# Designing a nanobody against a YCII-related domain

An arginine on a strand of the target, a YCII-related domain-containing protein from Hyphomicrobiales, gives this site a charged landmark. Nearby are a tyrosine, a short acidic turn and a helical flank carrying more arginines. A structure prediction model supplies all the structures and binding outcomes here, and none is measured.

Target sequence: MLIVRLAYNAPGKENERAQNLAAHSAHLRSGMAKLLQSGPIYAADGERVGALIVFDAQDFAEVEAFSAADPFVSSGVYNEVRLMRWEKTIG

Starting nanobody: QVQLVESGGGLVQAGGSLRLSCAASGISFSDSAMAWYRQDPGKQRALVARIFTDGSTYYDDSVKGRFTISRDNAKNTVHLQMNSLKPEDTAVYYCNADEHVTDGSYWGQGTQVTVSS

Backbone model:
């Protein structure tokens, strides 16, 4: 199934982002989950507000485990994470 | 190692112009959204302008028509042309890079812009 993760940035976490970036990047590439699409999201006011990932996963529990192990989640770089099943129709 | 090095700041009279430059190394520059932020004493950094990987731009309303952001992917540089400068444009200006493949965010050390009346 396709699962979308929306992760939203906490304000004022530039130091935590820098400290955890290498571990976060390694986590995304670890093969713990199958990422089909990944990228930052920007608001209409030009600010980067978070990131979106599309997973190919067996269930929500697989993506929940991936997200719990994400250094940006545990360090507080992300302060809100939303998981949703996505049914792709166009594209 | 990632480095963002700003230059081109200084003292200028109101109505004058400055061109800020930022040289980037250690990132995938063509895969990065580049931006200029400003910081006033005691305040958080505020977005002034951003240029995305497709060349599209965002400007804060206070600088539209006066400032132009541009990028040179061959030289790994981003620029901010600052025209019709006002005393309220006085701040430290920071180069920012959002490297999309890593989800990294990187900052320069800043360059002072001072606009005298």
């Amino acid at each position: 199934m396709l699962i979308v993760r929306l992760a939203y940035n906490a304000p004022g976490k530039e130091n935590e982002r820098a400290q955890n970036l290498a571990a976060h990047s390694a986590h995304l590439r670890s093969g713990m989950a199958k990422l089909l699409q990944s990228g930052p999201i920007y608001a209409a006011d030009g600010e980067r507000v978070g990131a979106l990932i599309v997973f190919d996963a067996q269930d929500f529990a697989e993506v929940e485990a991936f997200s719990a192990a994400d250094p940006f989640v545990s360090s507080g770089v992300y302060n809100e994470v939303r998981l949703m099943r996505w049914e792709k129709t166009i594209g | 190692q990632v480095q963002l090095v700003e230059s081109g700041g200084g003292l200028v009279q109101a109505g004058g112009s400055l061109r800020l430059s930022c040289a980037a190394s250690g990132i995938s520059f063509s895969d990065s959204a580049m931006a200029w932020y400003r910081q006033d004493p005691g305040k958080q950094r505020a977005l002034v302008a951003r240029i995305f990987t497709d060349g599209s731009t965002y400007y804060d309303d206070s600088v539209k028509g006066r400032f132009t952001i541009s990028r040179d992917n061959a030289k790994n540089t981003v620029h901010l042309q600052m025209n019709s400068l006002k005393p309220e444009d006085t701040a430290v200006y920071y180069c920012n890079a959002d490297e999309h493949v890593t989800d990294g965010s990187y900052w320069g050390q800043g360059t002072q812009v001072t606009v005298s009346s």

Numbering runs sequentially along each chain, without an antibody numbering scheme. Every mutation is in the nanobody and is made on the current lead, the best design so far.

## CDR2 and the strands

The first variant combines Arg50Gly, Phe52His and Tyr58Leu. Arg50 and Phe52 rest against target Tyr42, while Arg50 and Tyr58 hydrogen-bond to the backbone of target Gly46 and Asp45, respectively. The predicted verdict is greatly reduced binding. No reliable pose emerges, perhaps because so much of CDR2's grip goes at once.

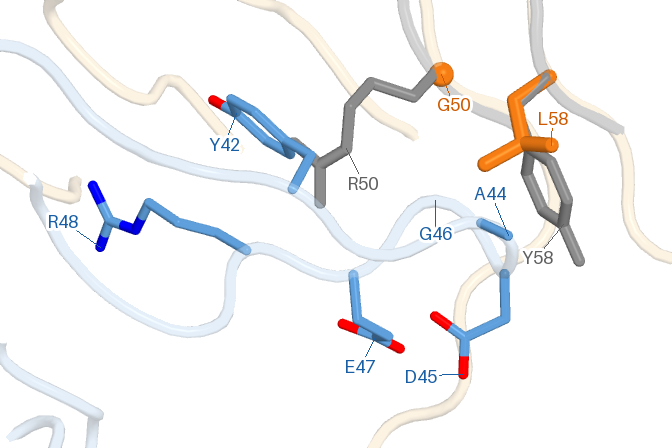
Arg50Gly and Tyr58Leu, overlaid on the earlier pose near target Tyr42, Asp45 and Gly46, with old side chains gray, new ones orange and target residues blue. Here and below, any dashes link polar atoms that lie close in one sampled model; the description keeps to bonds found in a majority of the models.

## CDR3 and the target's arginines

Ser105Ile replaces a serine that hydrogen-bonds to target Arg48. This variant is predicted to perform far better than the starting design, and becomes the current lead. Ile105 lies against target Arg17. An arginine has a nonpolar stem beneath its charged tip, and covering that probably outweighs the lost bond.

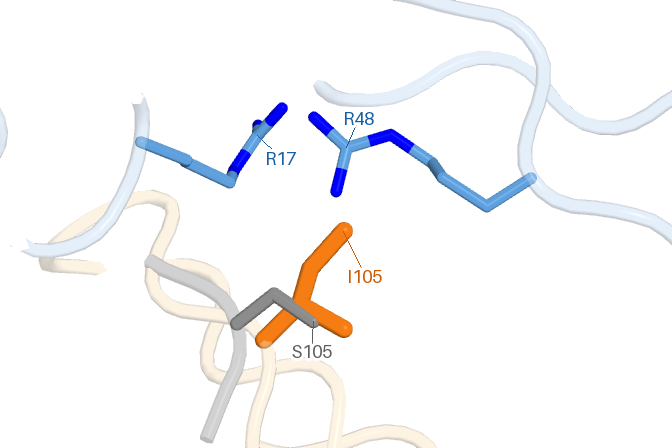
Ser105Ile beside target Arg17 and Arg48.

Asp98Ile changes a residue that hydrogen-bonds to target Tyr42 and forms a salt bridge with target Arg48. Of the two designs, the current lead is the better predicted binder by a wide margin. Isoleucine touches both residues but can make neither polar interaction, which likely explains the gap.

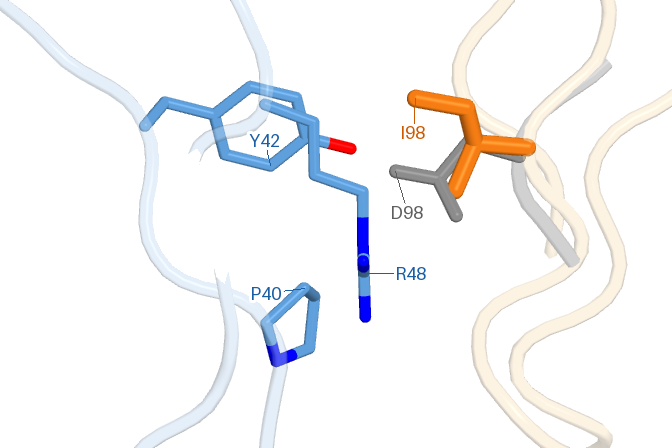
Asp98Ile near target Pro40, Tyr42 and Arg48.

Glu99Asp, Asp103Gly and Ile105Asn come together. Glu99 has no stable contact, Asp103 forms salt bridges with target Arg17 and Arg48, and Ile105 covers Arg17. The mutations leave a much weaker predicted binder. Gly103 keeps only a backbone hydrogen bond to Arg17, Asn105 lies against Arg48, and Asp99 stays uninvolved. Losses at both 103 and 105 may contribute.

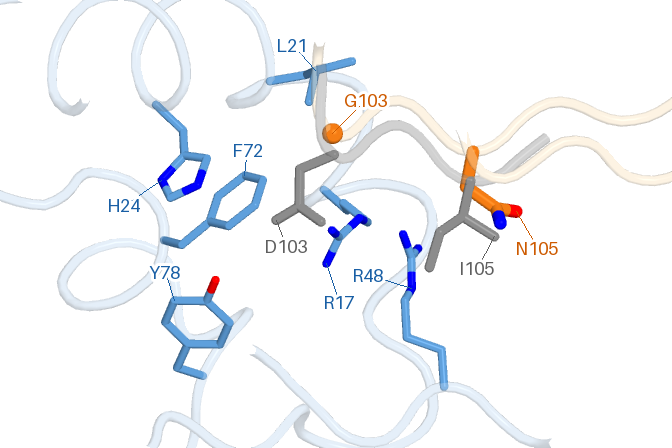
Asp103Gly and Ile105Asn near target Arg17, His24, Arg48 and Tyr78.

## Across CDR2 and CDR3

Arg50Trp and Tyr58Leu alter the residues bonded to the target's Asp45–Gly46 turn, while Gly104Trp replaces a glycine that grazes target Leu21. The computed verdict is sharply reduced binding, with no dependable pose. Crowding by the tryptophans and lost backbone bonds are both plausible causes.

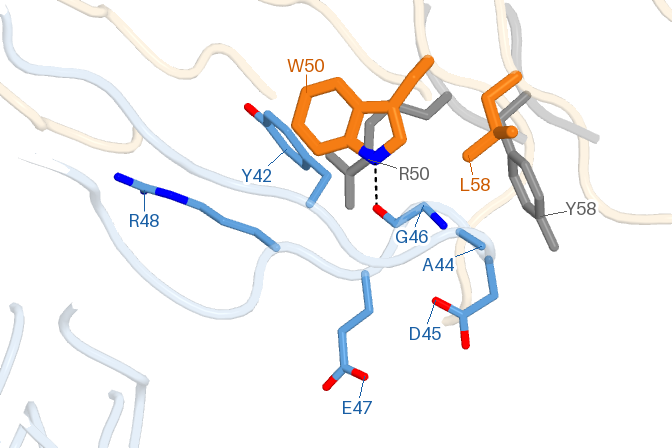
Arg50Trp and Tyr58Leu near target Tyr42, Asp45 and Gly46.

Ile105Val trims one carbon from the side chain on target Arg17. The variant is predicted to perform worse than the current lead. Valine still touches Arg17, but the nanobody's Asp103 loses its salt bridge to that arginine and gains contact with target His24. Isoleucine's extra reach may help hold Arg17 in place.

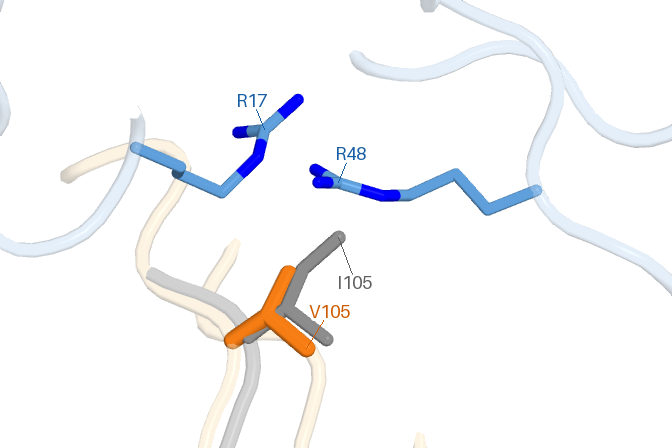
Ile105Val beside target Arg17 and Arg48.

Next are Arg50Phe, Thr102Leu and Ile105Met. Arg50 contacts target Tyr42 and Gly46, Thr102 brushes target Leu21 and Ser25, and Ile105 sits on target Arg17. The current lead is by far the better predicted binder. Phenylalanine cannot supply Arg50's hydrogen bond, but without a trustworthy pose the cause stays open.

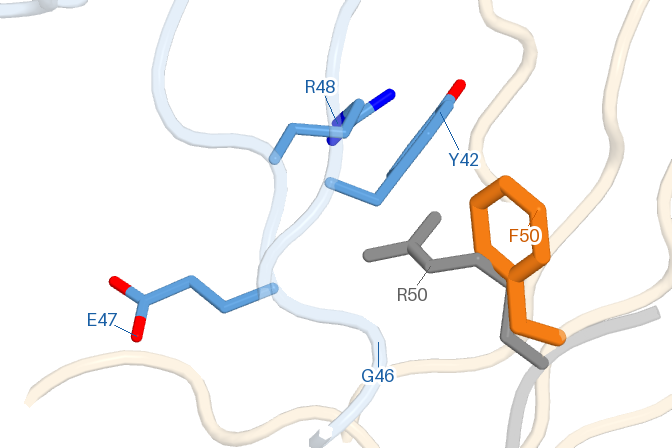
Arg50Phe near target Tyr42 and Gly46.

Arg50Pro is then joined by Val101Met and Asp103Thr. Arg50 bonds to target Gly46, Val101's backbone bonds to target Arg29, and Asp103 pairs with target Arg17 and Arg48. These leave the nanobody a far weaker binder in the prediction.

Pro50 hardly reaches Gly46, and the nanobody's Tyr58 loses its bond to target Asp45. Met101 keeps its backbone bond, while Thr103 touches target His24 but forms no salt bridges. Added contacts from Ile105 to target Arg48 and Tyr106 to target Leu21 apparently cannot compensate.

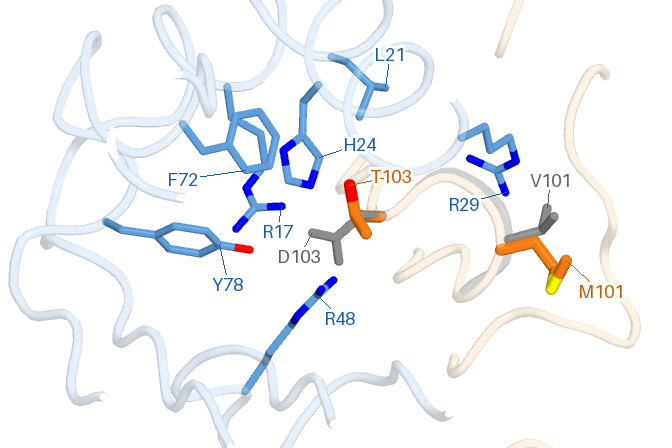
Asp103Thr and Val101Met near target Arg17, His24, Arg29 and Arg48.

## Polar contacts along CDR3

Asp98Asn keeps the shape but removes the charge of the residue linking target Tyr42 and Arg48. The predicted verdict is reduced binding. Asn98 hydrogen-bonds to Arg48, but the salt bridge and the Tyr42 bond are gone. The nanobody's Asp103 also trades its bridge to target Arg17 for contact with target His24. Taken with the isoleucine result, this suggests that polarity helps at 98 and negative charge helps more.

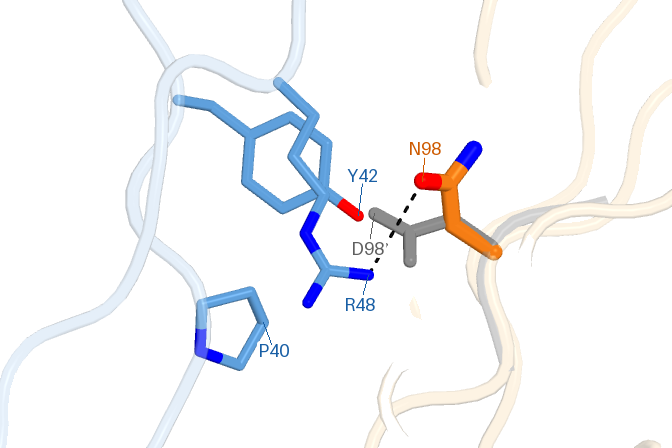
Asp98Asn near target Pro40, Tyr42 and Arg48.

Val101Gln, Thr102Val and Asp103Asn change three neighbors: one bonded through its backbone to target Arg29, one skimming the helix, and one paired with target Arg17 and Arg48. The variant is predicted to perform better than the current lead and takes its place, carrying all three mutations alongside Ile105.

Gln101 retains the backbone bond, Val102 touches the helix only lightly, and the nanobody's Tyr106 gains contact with target Leu21. Asn103 hydrogen-bonds to target Arg17, His24, Arg48 and Tyr78. An amide both donates and accepts hydrogen bonds, which may suit this mixed pocket, although no mutation here can be credited separately.

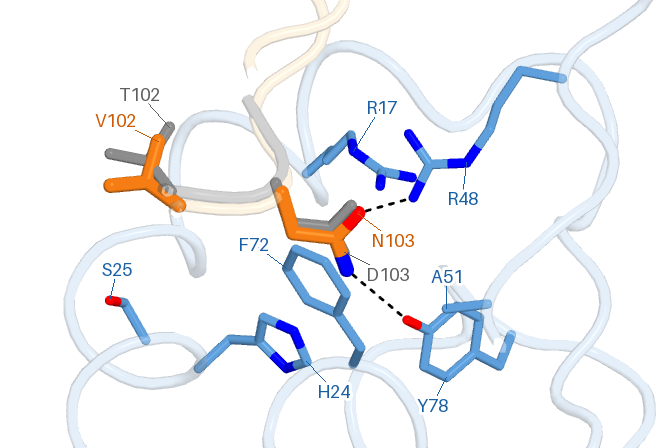
Asp103Asn and Thr102Val near target Arg17, His24, Ser25, Arg48 and Tyr78.

## Around Tyr42 and the helical flank

Phe52Ile replaces the ring lying against target Tyr42. Of the two designs, the current lead is expected to bind far better. The variant has no convincing pose. Both side chains are hydrophobic, so the flat aromatic shape probably matters.

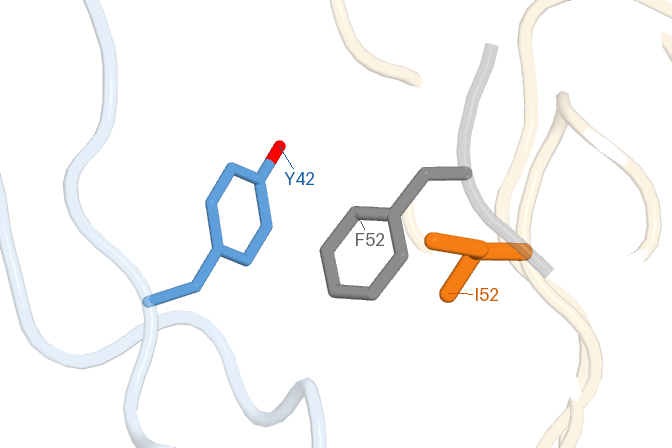
Phe52Ile beside target Tyr42.

Val102Thr, Asn103Asp and Ile105Ser restore three starting residues, at the light helix contact, the polar pocket and the contact with target Arg17. They leave a much weaker predicted binder. Thr102 remains peripheral, and Asp103 regains its salt bridges while bonding to target His24 and Tyr78. Ser105 only grazes the target. Given the earlier single mutation at 105, losing isoleucine is a likely contributor.

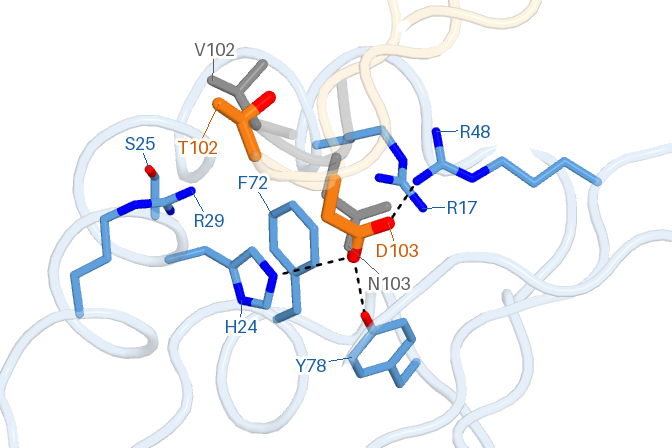
Asn103Asp and Val102Thr near target Arg17, His24, Ser25 and Arg48.

Arg50Met, Asp98Leu and Ile105Ser replace two residues touching target Tyr42 and one covering target Arg17. The modelled verdict is a large drop in binding, and the pose is unresolved. Neither methionine nor leucine can reproduce the old side chains' polar bonds, and serine offers little nonpolar cover, so all three may hurt.

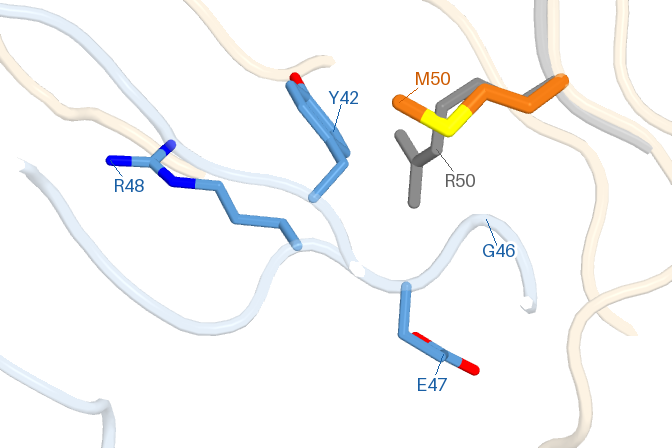
Arg50Met, overlaid on the earlier pose, near target Tyr42 and Gly46.

His100Met changes a residue that rests on target Pro40 and hydrogen-bonds to target Tyr42. The variant is predicted to perform worse than the current lead. Methionine preserves the Pro40 contact without the hydrogen bond, suggesting that histidine's polar ring earns its place by doing both jobs.

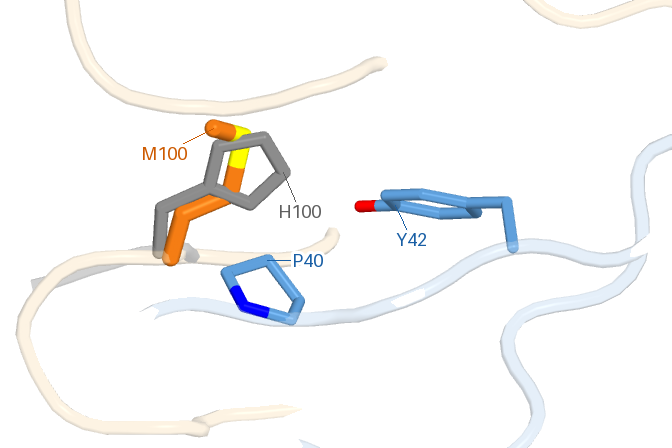
His100Met beside target Pro40 and Tyr42.

## The acidic turn and the helix face

Tyr58Asp, Gly104Asn and Tyr106Asn affect both areas. Tyr58 holds target Asp45 and Gly46, Gly104 skims target Arg17 and Leu21, and Tyr106 lies on Leu21. The current lead is easily the better predicted binder. No pose is well supported, though an aspartate near the acidic turn could be repelled, and two aromatic contacts are removed.

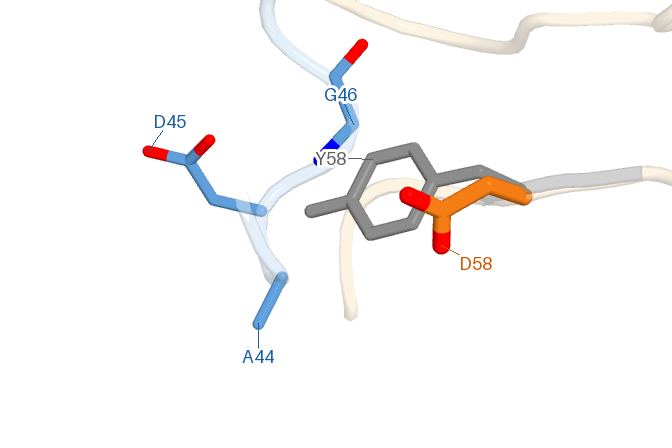
Tyr58Asp, overlaid on the earlier pose, near target Ala44, Asp45 and Gly46.

Gly104Lys adds a long, positive side chain where glycine just brushes target Arg17 and Leu21. It leaves the nanobody a far weaker predicted binder, lacking a reliable pose. The tryptophan and asparagine variants also fared badly, albeit with other mutations, so limited room or a need for glycine's flexibility is a more general explanation than charge.

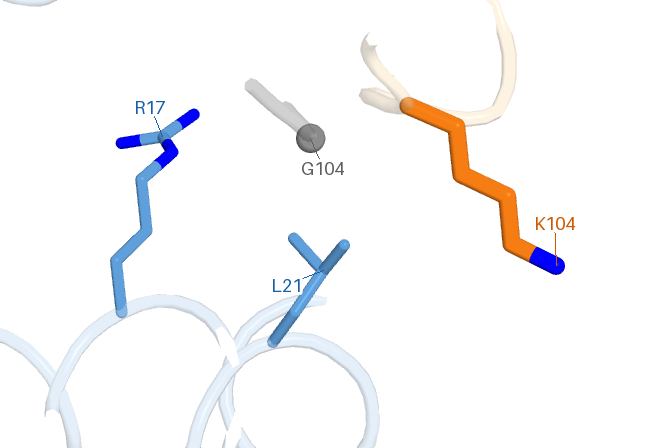
Gly104Lys beside target Arg17 and Leu21.

Arg50His, Tyr58Arg and Val102Ser replace the two residues bonded to the target's turn and one lightly touching target Leu21, His24 and Ser25. The predicted verdict is greatly reduced binding. With no credible pose, contacts cannot explain the result, though disruption at the turn would fit the earlier variants.

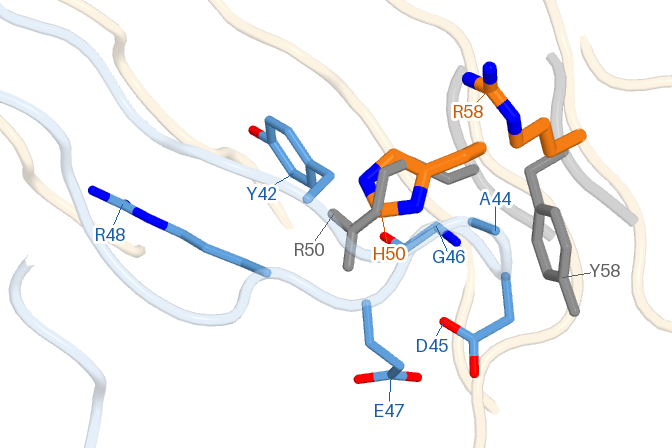
Arg50His and Tyr58Arg near target Tyr42, Asp45, Gly46 and Glu47.

## What this target wants

The best design carries Val101Gln, Thr102Val, Asp103Asn and Ser105Ile. It has a confidently modelled interface and is predicted to bind far better than the starting nanobody.

Final sequence: QVQLVESGGGLVQAGGSLRLSCAASGISFSDSAMAWYRQDPGKQRALVARIFTDGSTYYDDSVKGRFTISRDNAKNTVHLQMNSLKPEDTAVYYCNADEHQVNGIYWGQGTQVTVSS

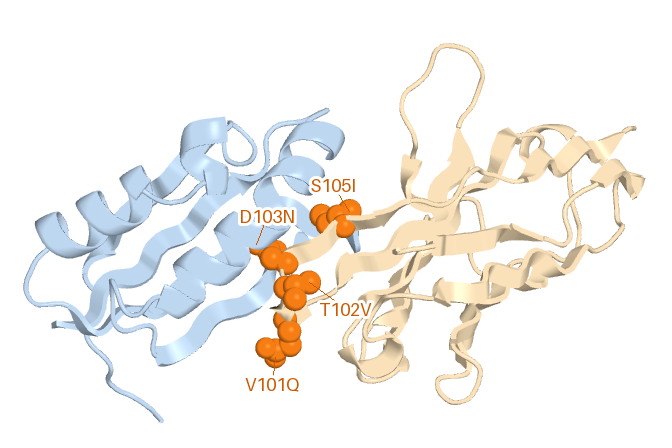
The final complex, with the target pale blue, the nanobody pale orange and side chains that differ from the start as orange spheres.

Around target Tyr42, the predictions favor an aromatic ring at nanobody position 52, a hydrogen-bonding histidine at 100, and an aspartate at 98 that also pairs with target Arg48. On the helical flank, they favor isoleucine at 105 against target Arg17 and glycine at 104. Asn103 suits the polar pocket in combination with Gln101 and Val102.

They also favor keeping Arg50 and Tyr58 bonded to the backbone of the target's turn, although neither was mutated alone. The same caveat applies to Tyr106 on target Leu21. The framework contacts are untested: Tyr37 and Leu47 meet target Glu47, and Arg45 pairs with target Glu14.

The changes to avoid, by these predictions, are neutralizing Asp98, replacing the rings at 52 or 100 with aliphatic side chains, enlarging Gly104, and shrinking Ile105.